# A nanobody against a Terriglobia ferredoxin

Target, ferredoxin from Terriglobia: MSAAASRARRPTAKTGASTIHKIELDTPDGRHTIECEDSEFVWNAAARAGLRLPSICHQGRCLTCAAKLLKGEVDQAAAVSYFEADRAAGFTLLCTARPRTDLVIETHQQDAMRKHRQAEGLPAPYA

Starting nanobody, numbered sequentially along the chain: QVQLVESGGGLVQAGASLRLSCAASGSTSTIRIREMGWYRQAPGKQRELVAAIRYYIGRTNYADSVKGRFTISRDRAKNMVYLQMNSLKPEDTAVYYCNFEYYDGDDELNSWGQGTQVTVSS

A model of the two together, with the target as the first chain:
Amino acid sequence: MSAAASRARRPTAKTGASTIHKIELDTPDGRHTIECEDSEFVWNAAARAGLRLPSICHQGRCLTCAAKLLKGEVDQAAAVSYFEADRAAGFTLLCTARPRTDLVIETHQQDAMRKHRQAEGLPAPYA
Amino acid sequence: QVQLVESGGGLVQAGASLRLSCAASGSTSTIRIREMGWYRQAPGKQRELVAAIRYYIGRTNYADSVKGRFTISRDRAKNMVYLQMNSLKPEDTAVYYCNFEYYDGDDELNSWGQGTQVTVSS
């Protein structure tokens, strides 16, 4: 938890000053809500909360952790292989995604992301 | 907002089958569908869930009264949802509505169709 979380709040009701975000994860097992700090990868926060999400490389390269971002924004700067076309199509790689806002995410989208990568002429590992 | 149109209803005998379709129209290029479903309302009763399907994951959920007889499916390329209704019973008589739960930007929205009548005679 950053030191900013202990400081007095602004008098307005504006959001975005918090370092902890609420993440809704729609998985094959059901819908889950977890907390994730803005400095933490979503996959790691999910694992800490007891969820077993797909992953292999943890470098944003292999697409195994691919998901659809239905609401909110992520920072993907840590990903080795993440393109603007991915962001525009609403894909996120959970193993390198840090939340900028509260998020709503549909997990287990590796096959869909591989098809998207092939359609865009971009690298599609395991396609 | 997305506009939904149901079709495929009608009058059938008990034991018959029907297939309902729901087509989405309007500005669909910017939306992110979360879940699609079929609901029904019999005269004098509350609207109830019949079947739902998660758009991307494909997980389904059915009311107990229709399990094993009804099947929900979707065509993601066409933004269509279907309800195959087999072994129909008089108790299935209702107006059937489709519903899309979706995001348009950060706005969480639900669109409903006008409904299609299903009548099952004994």

Every structure and binding effect described here was computed, not measured.

## Round 1: Asp104→Arg

Asp104, in the nanobody's CDR3, had no steady contact with the target. With arginine there, the nanobody was predicted to bind more weakly, and the starting design remained the incumbent. The variant could not be placed reliably on the target, a result that contacts do not explain.

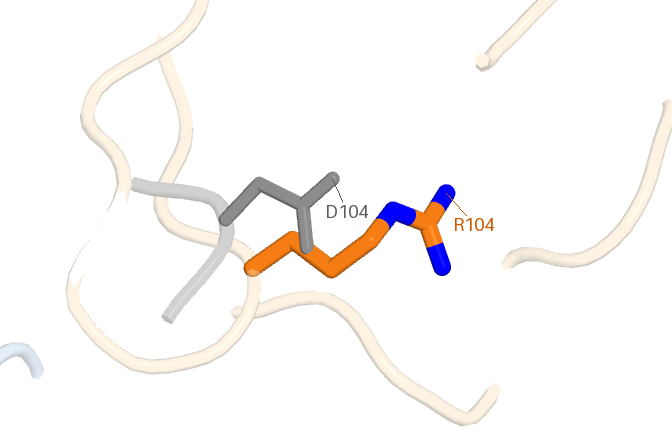
Asp104→Arg, with the old side chain gray and the new one orange; target residues, blue in these close-ups, are too distant to appear here. In every panel, a dashed line is a polar contact in that particular model; only those that persist from model to model count as bonds in the text.

## Round 2: Arg32→Pro

In CDR1, Arg32 rested against the target's Leu70. Proline was predicted to be harmful and was dropped. No dependable pose emerged, perhaps because proline restricts the loop's backbone and lacks the long aliphatic stem that arginine can lay against a leucine.

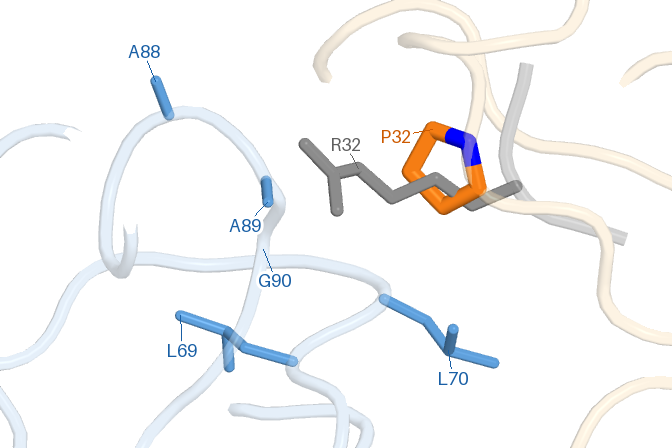
Arg32→Pro, with target residues Leu69, Leu70, Ala88, Ala89 and Gly90.

## Round 3: Arg34→Leu + Tyr56→Asn

Arg34, in CDR1, formed salt bridges with the target's Glu24 and Asp26 and touched its Leu70, Val104 and like-charged Arg31. Tyr56, in CDR2, lay against target residues Lys68, Leu70, Glu106 and Gln109. The pair of mutations was expected to reduce affinity and was not kept. The pose became uncertain. Leucine cannot make those salt bridges, a plausible cost, though the two changes could not be separated.

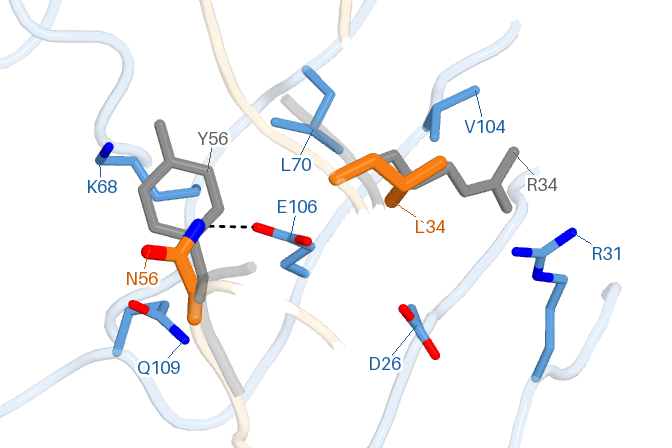
Arg34→Leu + Tyr56→Asn, with target residues including Asp26, Arg31, Leu70 and Glu106.

## Round 4: Ser29→Gly + Asp104→Tyr

Neither Ser29 in CDR1 nor Asp104 in CDR3 touched the target consistently. By the model, the double mutant was less likely to bind, so the incumbent stayed. Its placement was unclear, and lost contacts offer no explanation, although both replacements of Asp104 had now appeared in poorer designs.

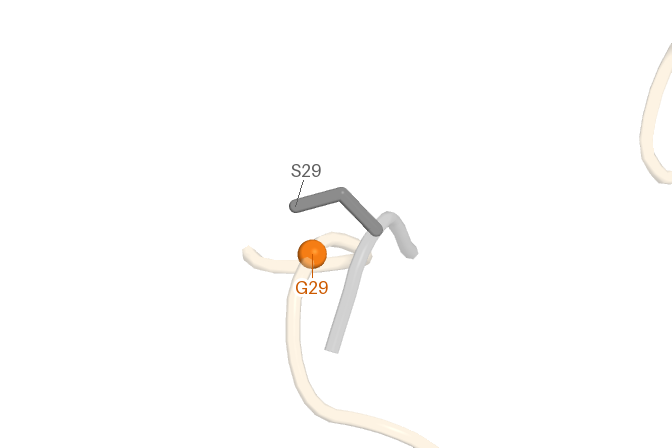
Ser29→Gly, with no target residue near enough to draw.

## Round 5: Tyr103→Phe + Asp106→Gln

In CDR3, Tyr103 sat against the target's Leu70, Lys71 and Val104, while Asp106 leaned on Lys71. This variant was predicted to bind more tightly and became the incumbent.

Phe103 kept the same neighbors, and Gln106 only grazed the target's Lys71 and Gly72. The nanobody's Arg54 also gained a hydrogen bond to the backbone of target Asp26. A ring without a hydroxyl may suit this largely nonpolar patch, but either mutation could have supplied the gain.

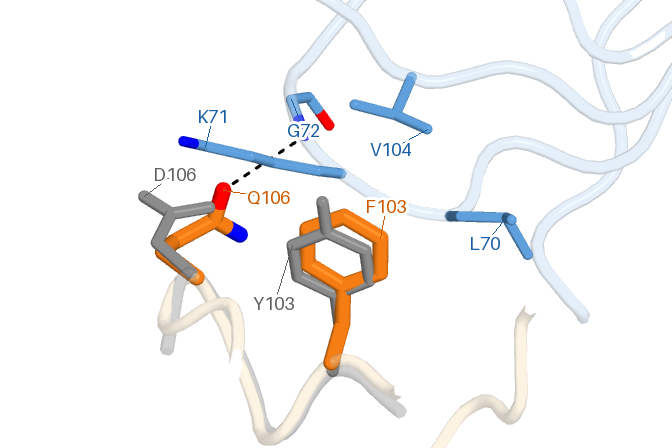
Tyr103→Phe + Asp106→Gln, with target residues Leu70, Lys71, Gly72 and Val104.

## Round 6: Tyr56→Asn

In the incumbent, Tyr56 contacted the target's Lys68 and Leu70. Asparagine on its own was predicted to be damaging and was set aside.

Asn56 hydrogen-bonded to the target's Glu106 and, through backbone, to Glu106 and Gln109, while the nanobody's Ile57 reached target Asp26. However, the ring's contacts were gone, and Arg34 left target Val104. Arg54 lost both its salt bridge to Glu106 and its bond to the Asp26 backbone, suggesting that Asn56 and Arg54 competed for the same glutamate.

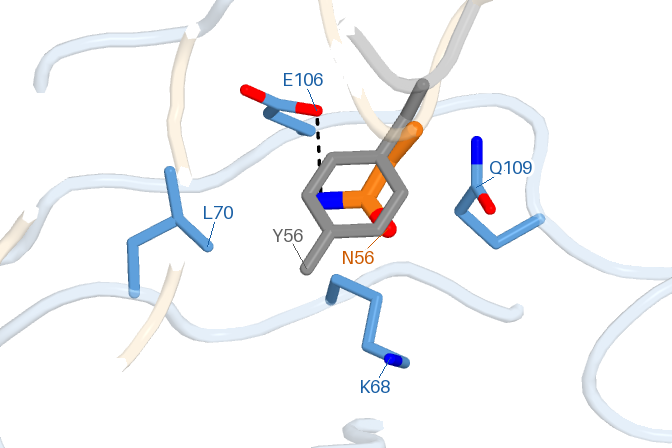
Tyr56→Asn, with target residues Lys68, Leu70, Glu106 and Gln109.

## Round 7: Ile33→Tyr

Ile33, in CDR1, made no persistent contact with the target. Tyrosine was predicted to be advantageous and was carried forward. It merely brushed the target's Leu70, which seems too little to explain the gain; the ring may also have supported the loop's shape.

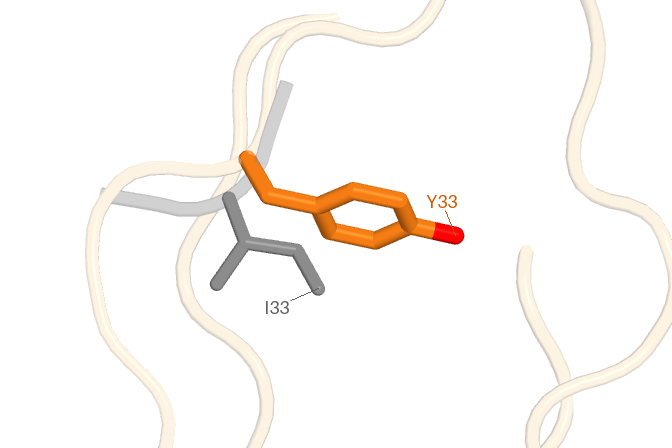
Ile33→Tyr, with no target residue within drawing range.

## Round 8: Glu101→Met

Glu101, in CDR3, formed a salt bridge with the target's Arg31. Methionine was expected to reduce affinity sharply and was rejected. The model no longer settled on a pose. Target Arg31 lay near the nanobody's Arg34, so removing the acid probably left like charges poorly compensated as well as breaking the bridge.

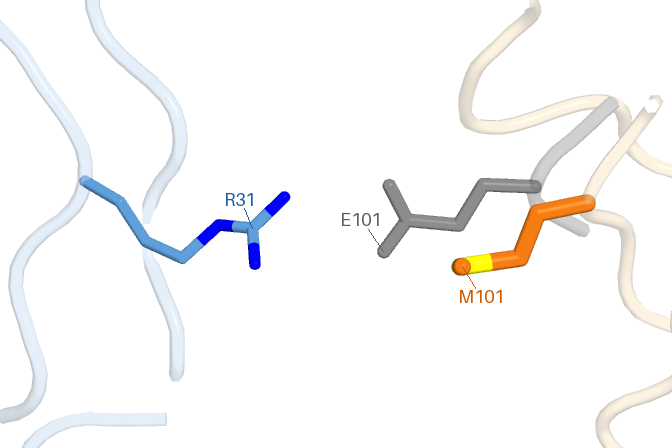
Glu101→Met, with the target's Arg31.

## Round 9: Arg34→Val + Tyr56→Phe

Arg34 still bridged the target's Glu24 and Asp26, and Tyr56 touched its Lys68, Leu70 and Glu106. The double mutant was far less likely to bind, by the model, leaving the incumbent in place. No reliable complex was obtained. Short, uncharged valine seems a likelier culprit than the loss of a hydroxyl, but neither change was isolated.

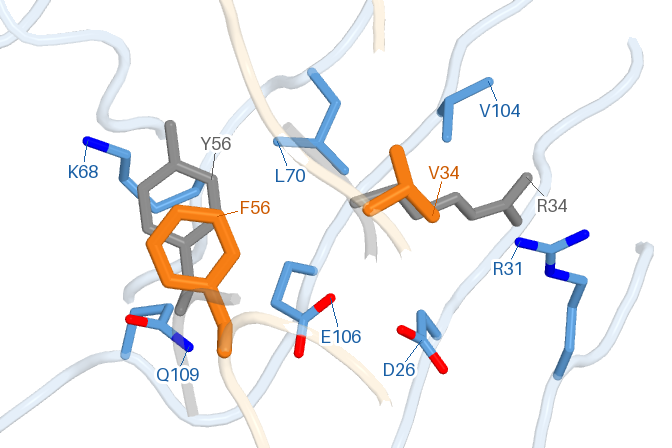
Arg34→Val + Tyr56→Phe, with target residues including Asp26, Arg31, Leu70 and Glu106.

## Round 10: Arg34→Ile + Gly105→Glu

This round combined a change at the salt-bridging Arg34 with one at CDR3's Gly105, which lightly touched the target's Lys71. Together they were predicted to be very harmful and were discarded. The binding geometry was unresolved. Isoleucine offers the target's acids no charge, and replacing glycine may separately have strained the loop.

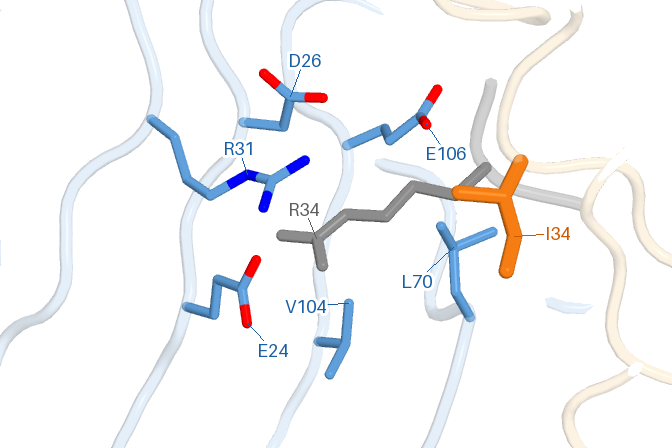
Arg34→Ile, with target residues including Glu24, Asp26, Arg31 and Leu70.

## Round 11: Arg54→Lys + Tyr56→Phe

Arg54, in CDR2, hydrogen-bonded to the backbone of the target's Asp26 and Thr27 and formed a salt bridge with its Glu106. Tyr56 lay against that glutamate, Lys68 and Leu70. Although both mutations were conservative, the variant was predicted to bind much more weakly, and the incumbent held.

There was no trustworthy pose to inspect. Lysine keeps the charge but not arginine's hydrogen-bonding geometry, and phenylalanine has no polar group for Glu106; either might have mattered.

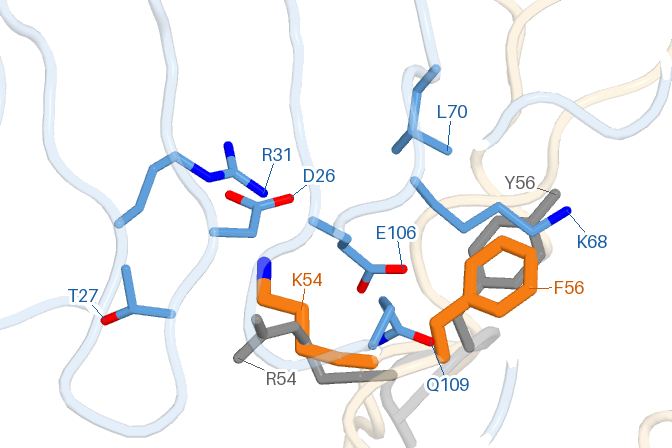
Arg54→Lys + Tyr56→Phe, with target residues including Asp26, Thr27, Leu70 and Glu106.

## Round 12: Arg54→His + Tyr56→Asn

The same CDR2 positions changed again, with Arg54 spanning the target's Asp26, Thr27 and Glu106, and Tyr56 against its Lys68, Leu70 and Glu106. This combination was expected to enhance affinity greatly, and it became the incumbent.

His54 hydrogen-bonded to Asp26 and touched Glu106, while Asn56 hydrogen-bonded to Glu106. The nanobody's Ile57 gained contact with target Asp26 and Thr27, and its Arg59 moved a hydrogen bond from the backbone of target Pro28 to that of Thr27.

Asn56 had been predicted to be damaging beside Arg54, so context evidently mattered. The two compact side chains may have divided the acids between them, one each, and let CDR2 sit more snugly. His54 was never tested alone.

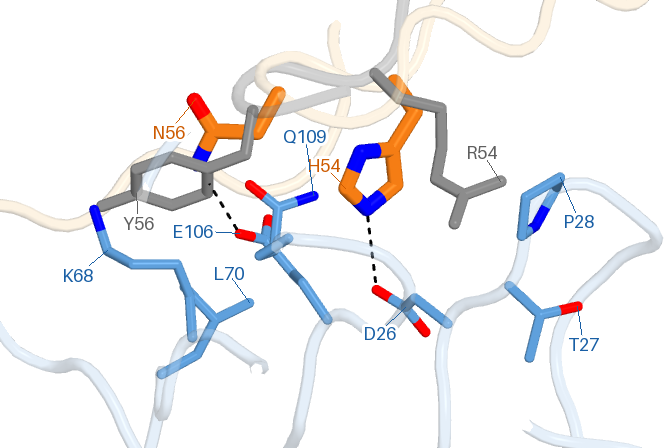
Arg54→His + Tyr56→Asn, with target residues including Asp26, Thr27, Pro28 and Glu106.

## Round 13: Tyr33→Trp + His54→Arg

Tyr33 skimmed the target's Leu70 and Glu106, and His54 held its hydrogen bond to target Asp26. The two mutations were predicted to be severely damaging, and neither was retained.

Trp33 made the same faint contacts as tyrosine. Arg54 bonded to the target's Thr27 backbone, but engaged neither acid and lay near the positive Arg31. The nanobody's Arg59 shifted back to target Pro28 and left Gly30, while Gln106 settled against target Lys71. As in round 6, Arg54 seemed a poor partner for Asn56, though tryptophan may share the blame.

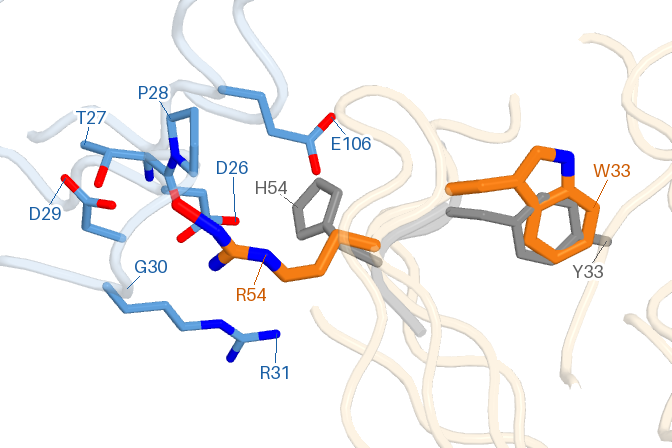
Tyr33→Trp + His54→Arg, with target residues including Asp26, Thr27, Arg31 and Glu106.

## Round 14: Tyr33→Asn

Tyr33 had only marginal contact with the target's Leu70 and Glu106. With asparagine, the nanobody was predicted to bind far more weakly, so tyrosine stayed. The model could not position the variant with confidence. Such light contacts hardly account for this, but a role for the ring in shaping CDR1 would also fit tyrosine's advantage over isoleucine.

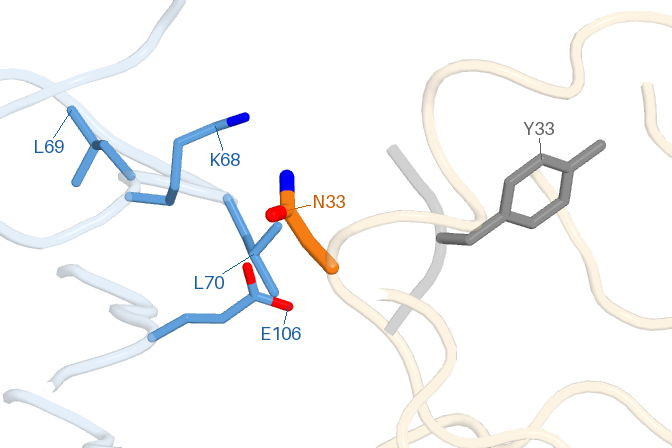
Tyr33→Asn laid onto the earlier design's pose, with target residues Lys68, Leu69, Leu70 and Glu106.

## Round 15: Arg34→Tyr

Arg34 remained paired with the target's Glu24 and Asp26, alongside its Arg31 and Leu70. Tyrosine was predicted to be highly damaging and was not adopted. No convincing pose was found. This mutation isolated position 34, and its result agreed with those of the leucine, valine and isoleucine variants: an uncharged side chain apparently could not stand in for the salt bridges.

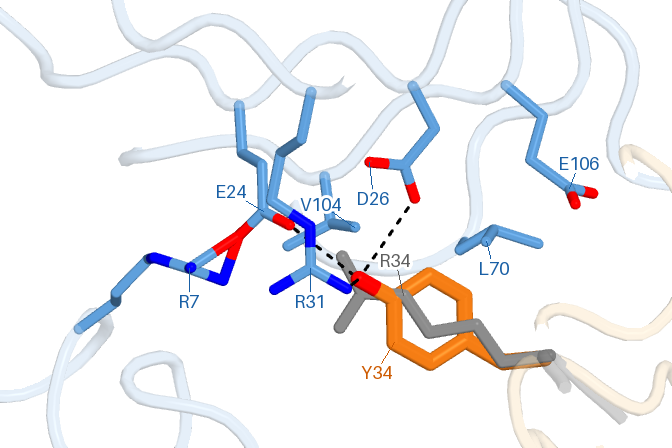
Arg34→Tyr, with target residues including Glu24, Asp26, Arg31 and Leu70.

## The best design and what the target wants

The best design came from round 12 and carried Ile33→Tyr + Arg54→His + Tyr56→Asn + Tyr103→Phe + Asp106→Gln. It was predicted to bind much more tightly than the starting nanobody, with a confidently modelled interface.

Final sequence: QVQLVESGGGLVQAGASLRLSCAASGSTSTIRYREMGWYRQAPGKQRELVAAIHYNIGRTNYADSVKGRFTISRDRAKNMVYLQMNSLKPEDTAVYYCNFEYFDGQDELNSWGQGTQVTVSS

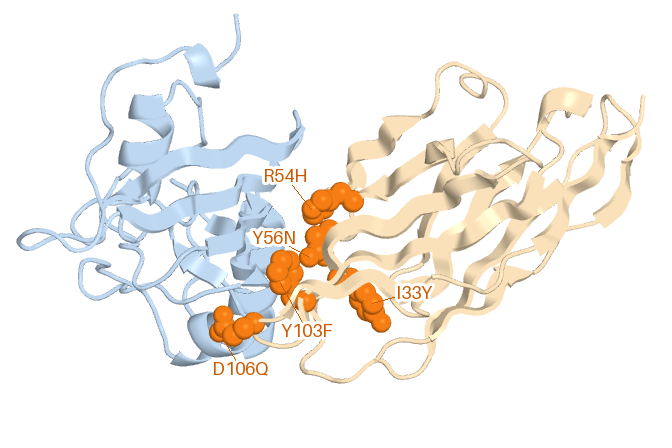
The whole final complex, with the target pale blue, the nanobody pale orange and the side chains that differ from the start as orange spheres.

The predictions favor charge complementarity along the target's strands. Its Glu24 and Asp26 call for arginine at nanobody position 34, and its Arg31 for an acid at 101, joined in the final model by the nanobody's Glu35.

In CDR2, they favor His54 and Asn56 together, compact hydrogen-bonding partners for the target's Asp26 and Glu106. Beside them, the nanobody's Ile57 and Arg59 cover the target's turn around Thr27 and Pro28.

The target's Leu70, Lys71 and Val104 suit an aromatic ring at nanobody position 103, with Arg32 also resting on Leu70. Tyrosine is preferred at 33 despite its slight contact.

The predictions argue against uncharged residues at nanobody positions 34 and 101, proline at 32, asparagine at 33, and Arg54 paired with Asn56. They also counsel caution in replacing Asp104, even though it made no steady contact with the target.